Biochemist: The target is the PNPLA domain of patatin-like protein 3 from Oryza sativa subsp. indica: LSVDGGARPEDGLLAAAALVRLEAAVQRRAGSKAARLADFFDVAAGSGAGGVLAAMLFARGPCGRPMYSADDALGFLLRRVRRRGWSSRAGGLLRRPAGAFHKVFGELTLRDTVRPVLVPCYDLATRAPFLFSRADAAQSPAYDFRLRDACAATCAPSGGGAAVEASSVDGVTRITAVGSGVALGNPTAAAI

The starting binder is a nanobody: EVQLVESGGGLVQPGGSLTLSCAASGFTVSTSSMAWYRQAPGKKRELVAGILSNGRTYYMDSVKGRFTISRDNAKNSVYLQMNSLRAEDTAVYYCATYQYDGSGVYSVWGQGTLVTVSS

Predicted starting complex, target first:
């Protein structure tokens, strides 16, 4: 399952609405309102808001089932649209640029998805793409990252916003991430 | 093939009204989610309004109360009624929807229609 989206919550709304319709269709076909998209797809991938949707739909809940429905994911994006981003406030000041992901994912990691999830970003330190992957996380804790950090990374604005620092769960791998768009290091780089 | 064609853009005075149309082909508007976006020169594209497949609508605060999104199932079209227009509403307006290809969900965009609000 591949989900298109840009870095902002509003860039994921059409995709989220499509996923709500698709999940309703698979529930009707399965004869169960408990059916989830993660039951019918072997892998989910997405960047920006699409990455957030992929992570939410495949995040494992306490019973081993998907924690969020497609309706839950749409509701989350609509709330973030009203708040104009992923940030949270403390005392009227902008405290955490991606604080909304902490509330959604808590301490869940790439290994805590019910099936494989792929979320791309761009690592400014190596000047290369970086892929958050459950398959890599399963092989080594050096590639296991919190879902909240993967989402913050893929949604980090590439055009002058703060990059996101993310570390693997064991602290071995550290990246300085922006979204998977065009790199910030070359102001004359046009899309090719 | 899914296509979206916007129309109805033009020059209008502040406080005026304009209705944008989006004609859809290749899919059924009545069972799909649709949205309007706009992009002013030198600005990022921003959401304006949307209508979900169940008919629920949503609006950005900057246009709430002034703009109304609607659809006409018989014409397979979506509309944006824009009232009390302001200079900051000047932009190219795009209609958008999603497409599902069996393994992925992606956005489909029209060509855009220019709205200029000027004295």
């Amino acid at each position: 399952l591949s989900v298109d989206g840009g870095a902002r919550p509003e860039d994921g709304l059409l995709a989220a609405a499509a996923l709500v319709r698709l999940e309703a269709a698979v529930q009707r076909r399965a004869g169960s309102k408990a059916a989830r998209l993660a039951d019918f797809f072997d892998v989910a991938a997405g960047s920006g808001a699409g990455g957030v949707l992929a992570a939410m739909l495949f995040a494992r809940g306490p019973c081993g089932r998907p924690m969020y429905s497609a309706d839950d994911a749409l509701g989350f994006l609509l709330r973030r649209v009203r708040r104009r981003g992923w940030s949270s406030r403390a005392g009227g000041l902008l405290r955490r640029p991606a604080g909304a992901f902490h509330k959604v994912f808590g301490e869940l990691t790439l290994r805590d998805t019910v099936r494989p999830v792929l979320v791309p970003c761009y690592d400014l330190a190596t000047r290369a793409p970086f892929l958050f992957s459950r398959a890599d996380a399963a092989q080594s804790p050096a590639y296991d990252f919190r879902l909240r950090d993967a989402c913050a990374a893929t949604c980090a604005p590439s055009g002058g916003g703060a990059a996101v620092e993310a570390s693997s769960v064991d602290g071995v791998t550290r990246i300085t991430a922006v979204g998977s768009g065009v790199a910030l290091g070359n102001p004359t780089a046009a899309a090719i | 093939e899914v296509q979206l064609v916007e129309s109805g853009g033009g020059l209008v005075q502040p406080g005026g009204s304009l209705t944008l149309s989006c004609a859809a082909s290749g899919f059924t508007v009545s069972t799909s989610s649709m949205a309007w976006y706009r992009q002013a020169p030198g600005k990022k594209r921003e959401l304006v309004a949307g209508i979900l497949s169940n008919g629920r609508t949503y609006y950005m605060d900057s246009v709430k109360g002034r703009f109304t999104i609607s659809r006409d199932n018989a014409k397979n079209s979506v509309y944006l009624q824009m009232n009390s227009l302001r200079a900051e509403d000047t932009a190219v307006y795009y209609c958008a929807t999603y497409q599902y290809d069996g393994s992925g969900v992606y956005s489909v965009w029209g060509q855009g229609t220019l709205v200029t609000v000027s004295s």

With residues numbered sequentially along each chain, not by an antibody scheme, where do they meet?

Structural biologist: All structures and outcomes here are computed, not measured. The site is largely helical, with a hydrophobic face around target Leu13, Leu14 and Ala18. Binder Thr31, Ser32 and Tyr98 hydrogen-bond to target Arg21, while CDR3 residues Ser103 and Val105 pair backbones with the target strand carrying Ser2 and Asp4. CDR2 covers target Leu74 and Leu78, and the framework meets target Glu10 and Asp11.

Biochemist: What does Y98F do in CDR3?

Structural biologist: It is predicted to weaken binding. Tyr98 lies against target Leu14 and Ala18, and phenylalanine lacks its hydroxyl for bonding to Arg21. The mutant cannot be placed reliably, so the cause is uncertain. The starting sequence remains the working design.

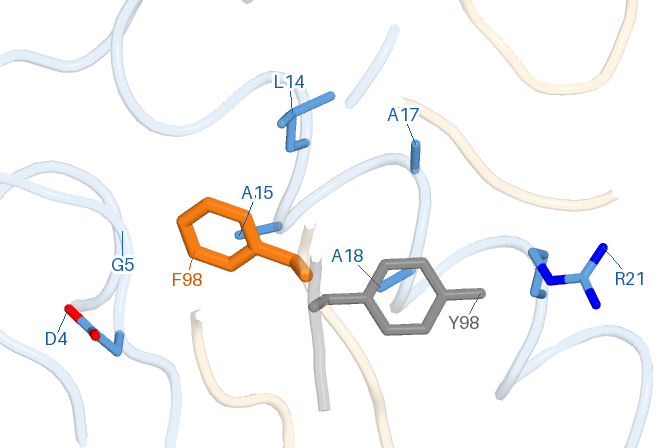
Y98F near target Leu14, Ala18 and Arg21, with the old side chain gray, the new one orange and target residues blue. In every panel, a dashed line is a polar contact in that particular model; the text goes by what most predictions agree on, which may be fewer bonds.

Biochemist: And V105T, in the same loop?

Structural biologist: It underperforms in silico. Val105 pairs with the target strand and touches target Ala15. Threonine may bring a hydroxyl into a nonpolar spot, but there is no dependable pose to confirm that.

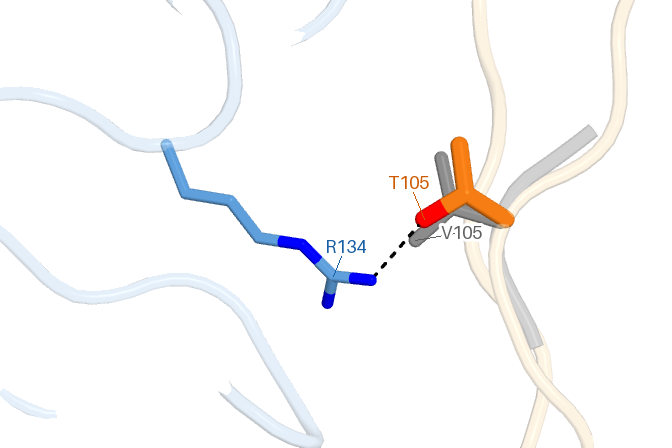
V105T with target Arg134, the old binder laid onto the new pose.

Biochemist: What about S32Q+Y98A?

Structural biologist: Predicted binding is greatly improved, and this becomes the working design. In CDR1, Gln32 keeps serine's hydrogen bond to target Arg21. Ala98 still touches target Leu14 but gives up Ala18 and Arg21, and binder Asp61 gains a salt bridge to target Arg84. Removing the ring may let the helix settle closer, though neither mutation can be credited alone.

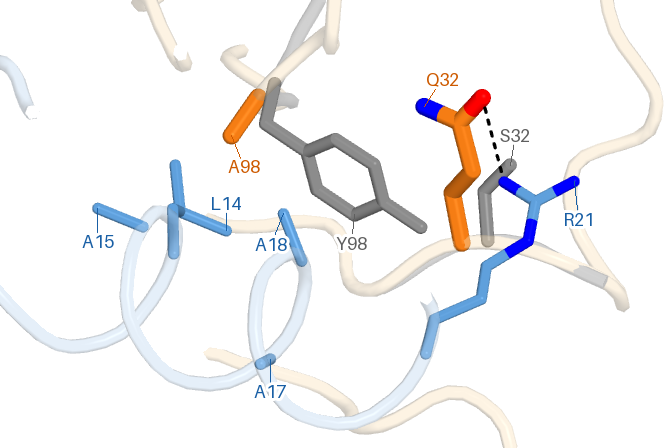
S32Q+Y98A with target Leu14, Ala18 and Arg21.

Biochemist: How does G102S fare?

Structural biologist: It is predicted to be neutral and is not kept. Either residue at this CDR3 position only grazes target Phe41, and contacts elsewhere are both gained and lost.

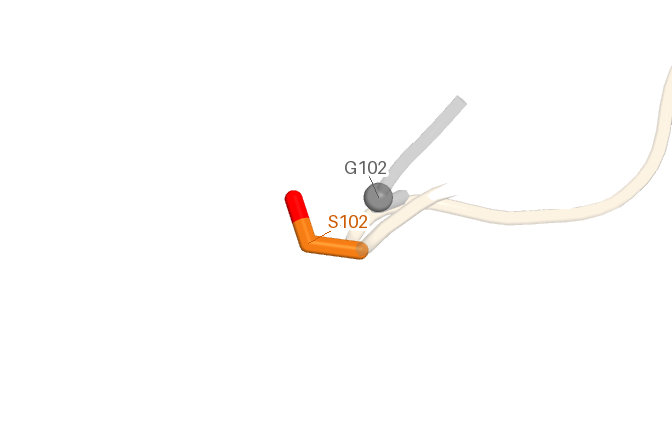
G102S, with no target residue close enough to draw.

Biochemist: And Q32E+M34V in CDR1?

Structural biologist: This mutant is expected to be a weaker binder. Glu32 turns the hydrogen bond with target Arg21 into a salt bridge, position 34 still just brushes target Leu14, and binder Asp61 loses target Arg84. The new charge pair may not repay the cost of shedding water, but either mutation could be responsible.

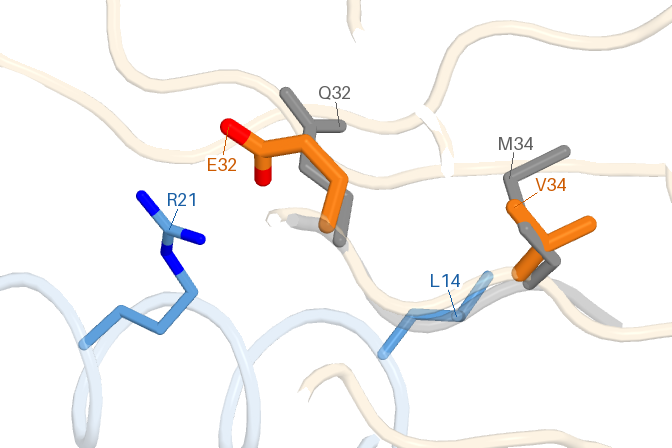
Q32E+M34V with target Leu14 and Arg21.

Biochemist: What does M34I do?

Structural biologist: Predicted binding is unchanged, so Met34 stays. Both hydrophobic side chains hardly reach target Leu14, suggesting little direct role in the interface.

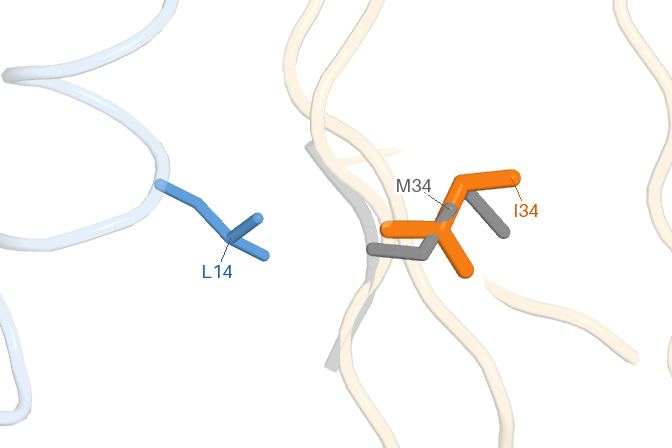
M34I beside target Leu14.

Biochemist: What about A98I?

Structural biologist: It is predicted to be strongly deleterious. Ala98 rests on target Leu14, whereas the mutant has no reliable placement. A branched side chain may crowd the helix.

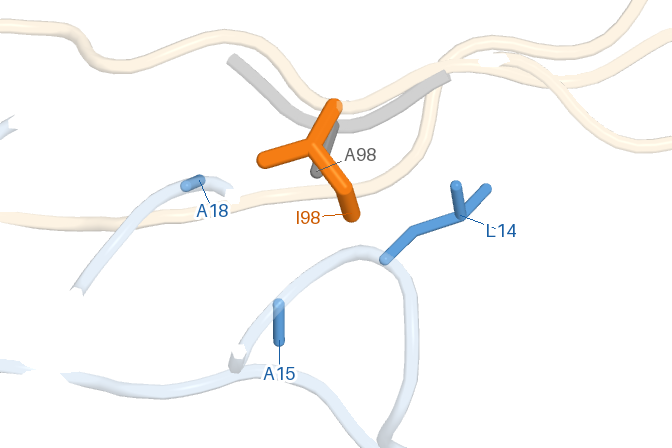
A98I with target Leu14, Ala15 and Ala18.

Biochemist: And S33A in CDR1?

Structural biologist: It outperforms the working design in silico and replaces it. Both residues only skim target Leu14 and Ala17, so contacts do not explain the gain. Perhaps dropping the hydroxyl suits this nonpolar surface.

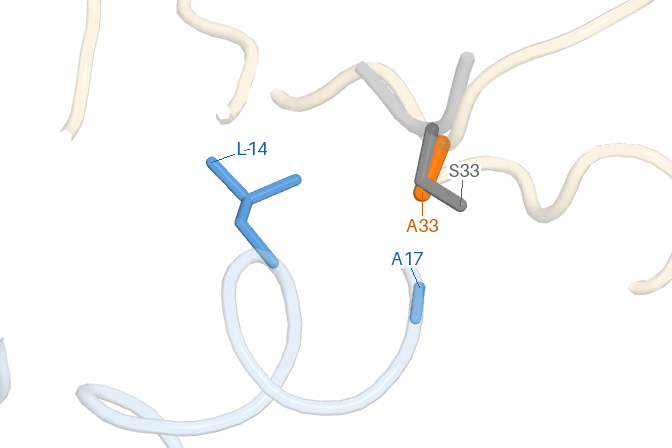
S33A with target Leu14 and Ala17.

Biochemist: How does T97V+A98M fare?

Structural biologist: Predicted binding is sharply reduced. Position 97 stays marginal to target Leu14, while Met98 reaches beyond it to target Asp4 and Ala15. Binder Arg45, Leu47 and Tyr58 lose contacts, suggesting that bulk at 98 disturbs the fit, although the two mutations are not separated.

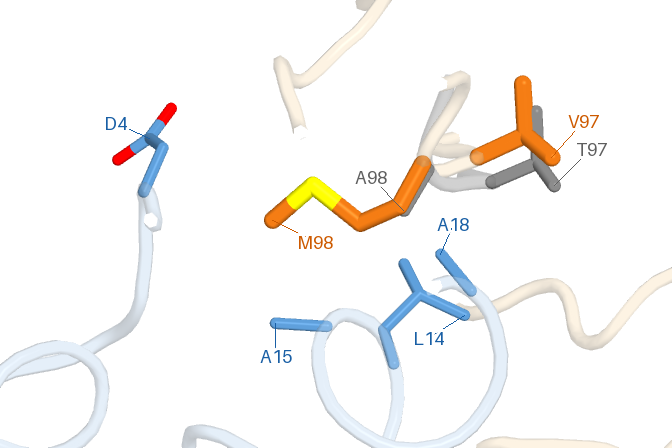
T97V+A98M with target Asp4, Leu14 and Ala15.

Biochemist: What does G102S do with Ala33 present?

Structural biologist: Again it is predicted to be neutral, and Gly102 stays. Glycine has no persistent contact, and serine adds only a glancing one with target Phe41.

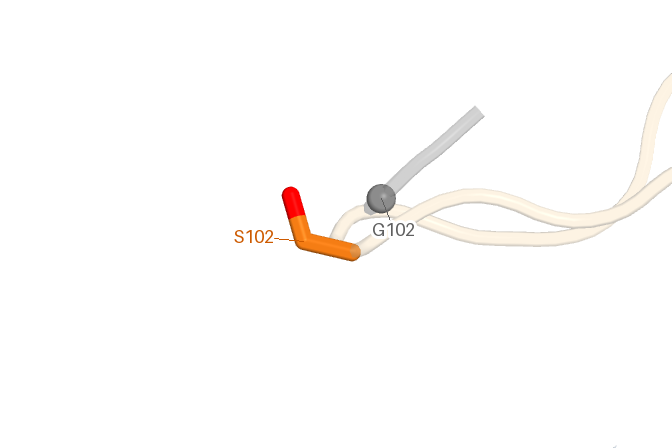
G102S, with no target residue near enough to show.

Biochemist: And A33T?

Structural biologist: It performs about the same in silico and is not adopted. Threonine sits more firmly against target Leu14 and Ala17, but binder Gln32 loses its bond to target Arg21, possibly offsetting that.

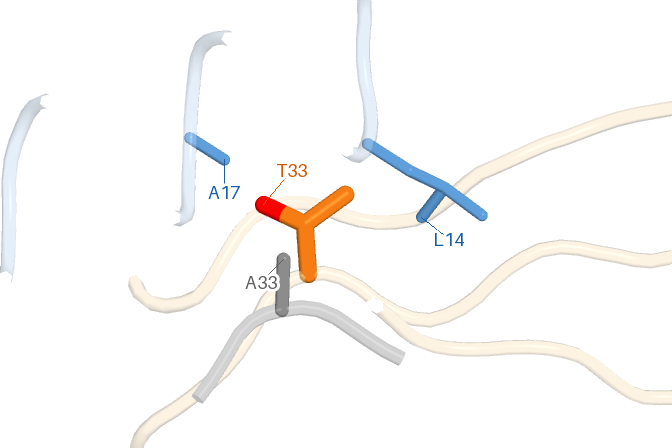
A33T with target Leu14 and Ala17.

Biochemist: What about G104M in CDR3?

Structural biologist: It is predicted to strengthen binding slightly and joins the working design. Glycine scarcely meets target Leu1 and Ser2, whereas methionine lies along Ser2 and Asp4. This plausibly adds side-chain packing to the neighboring backbone pairing.

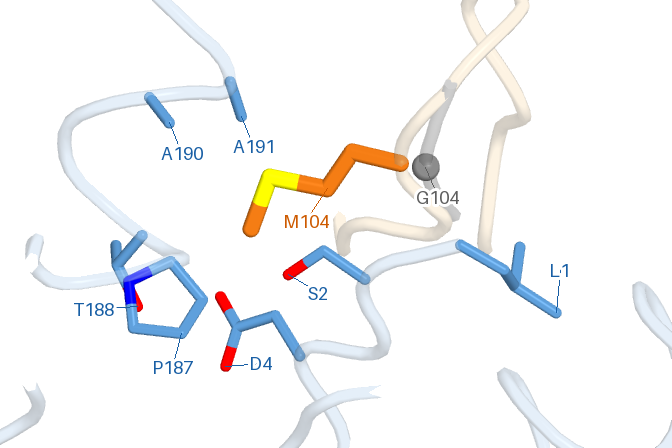
G104M with target Leu1, Ser2, Asp4 and Pro187.

Biochemist: How does A33L fare?

Structural biologist: A weaker binder is expected. Leucine presses against target Leu13 and Ala17, but binder Ala35 loses target Leu14, and binder Leu47 loses target Glu10. The larger side chain may hold these neighbors off the helix.

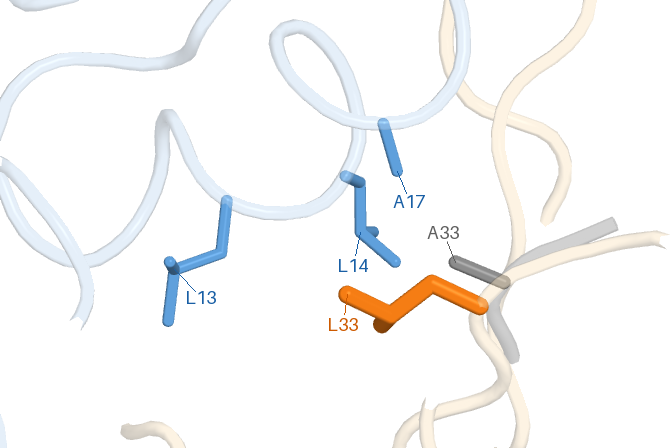
A33L with target Leu13, Leu14 and Ala17.

Biochemist: And R56I+T97M?

Structural biologist: Predicted binding is unchanged, and neither mutation is kept. In CDR2, Ile56 removes a positive charge near target Arg82 but only brushes that residue and Leu78. Position 97 remains peripheral to target Leu14. Lost hydrogen bonds from binder Gln32 and Arg45 may cancel any relief from repulsion.

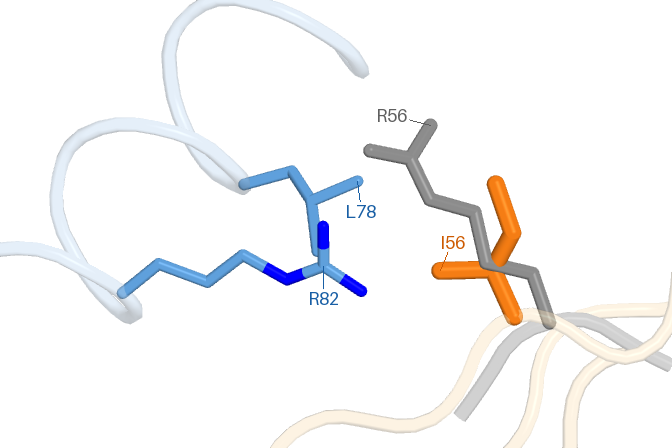
R56I with target Leu78 and Arg82.

Biochemist: What does A98S do?

Structural biologist: It underperforms by a wide margin in silico. Serine keeps the contact with target Leu14 and adds a hydrogen bond to the Ala15 backbone, while binder Tyr37 switches from target Asp11 to Glu10. Serine is small, so bulk cannot be the whole story here; burying a hydroxyl may cost more than its bond returns.

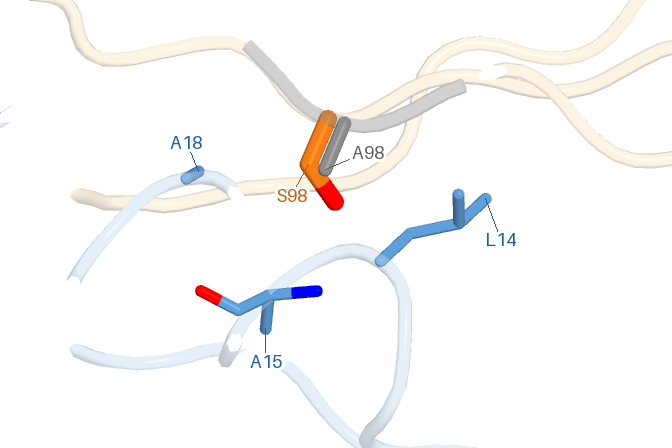
A98S with target Leu14, Ala15 and Ala18.

Biochemist: What about Y58F in CDR2?

Structural biologist: The mutation is predicted to be neutral, so Tyr58 stays. Phenylalanine still covers target Leu13 and Leu78 and adds Val81, suggesting that the ring matters more than the hydroxyl on this hydrophobic patch.

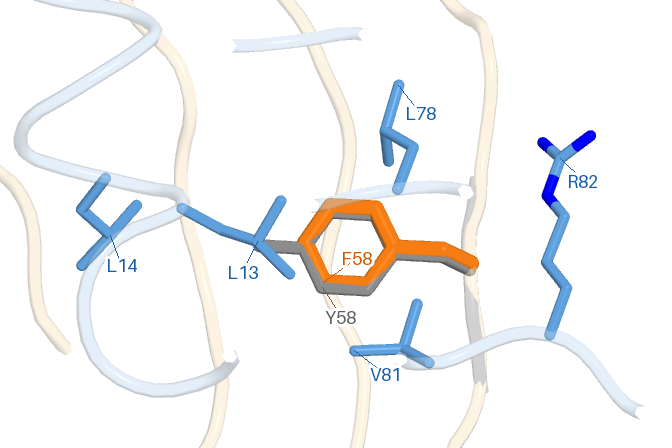
Y58F with target Leu13, Leu78 and Val81.

Biochemist: And A33F+V105D?

Structural biologist: The pair is predicted to weaken binding greatly. The pose shifts, with Phe33 against target Leu13, Leu14 and Ala17. Asp105 loses valine's backbone bonds to target Ser2 and Asp4 and its packing with Val3, Ala15 and Leu19. A charge probably suits that nonpolar patch poorly, though bulk at 33 may contribute.

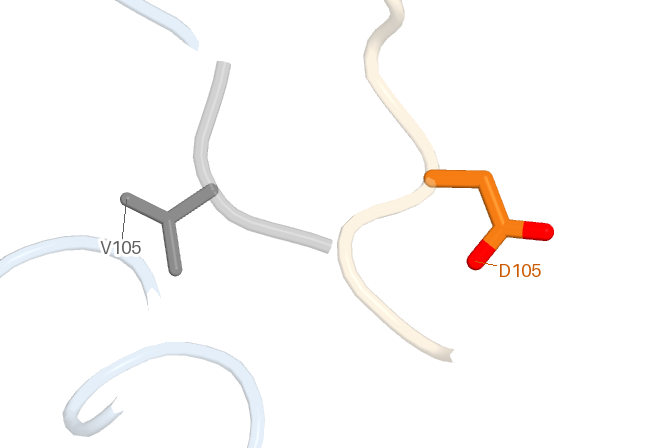
V105D, the old binder laid onto the new pose, with no target residue close enough to draw.

Biochemist: How does A33T fare with Met104 present?

Structural biologist: This time predicted binding is reduced. Threonine again settles against target Leu14 and Ala17, but binder Tyr37 and Arg45 lose hydrogen bonds, and Met104 loses target Asp4. Tolerance at 33 seems to depend on the rest of the binder.

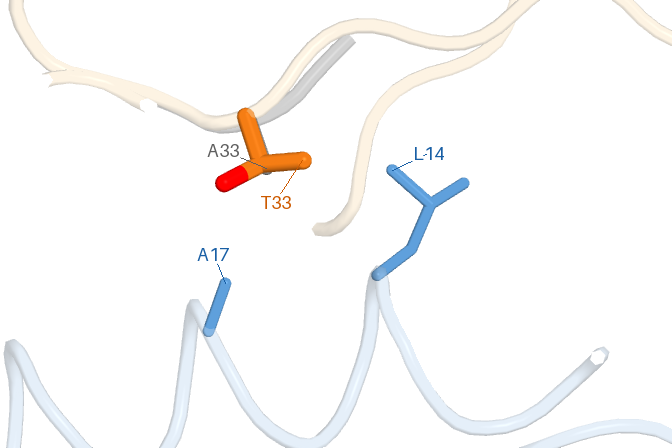
A33T beside target Leu14 and Ala17.

Biochemist: What about D101S in CDR3?

Structural biologist: It is predicted to be neutral and is left out. Neither side chain holds a lasting target contact, so this charge appears dispensable.

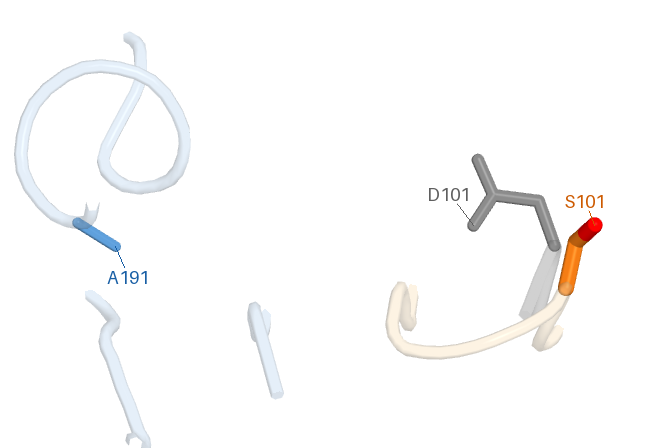
D101S with target Ala191.

Biochemist: Which design is best overall?

Structural biologist: S32Q+S33A+Y98A+G104M has a confidently modelled interface and is expected to be a much stronger binder than the start. Its sequence is: EVQLVESGGGLVQPGGSLTLSCAASGFTVSTQAMAWYRQAPGKKRELVAGILSNGRTYYMDSVKGRFTISRDNAKNSVYLQMNSLRAEDTAVYYCATAQYDGSMVYSVWGQGTLVTVSS

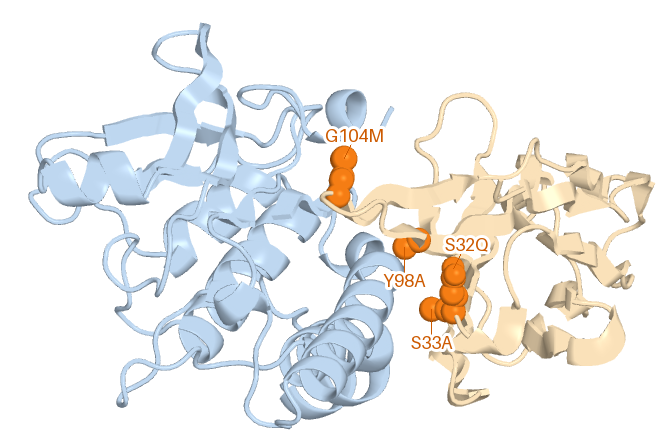
The whole final complex, target pale blue and binder pale orange, with side chains that differ from the start as orange spheres.

Biochemist: What does this target want from a binder?

Structural biologist: The predictions favor small, nonpolar side chains facing the helix around target Leu14: alanine at binder positions 33 and 98, accompanied by Gln32 bonding to target Arg21. They favor CDR3 backbone pairing with target Ser2 and Asp4, with hydrophobic Val105 and a modest contribution from Met104. Either tyrosine or phenylalanine at binder position 58 covers target Leu13 and Leu78, while framework Tyr37, Arg45 and Leu47 supply contacts not probed by mutation.

They argue against replacing Ala98 with something larger or polar, against bulk at 33, and against polarity at 105. An added hydrogen bond, salt bridge or packing contact does not by itself improve predicted binding, so each needs weighing against what the rest of the interface loses.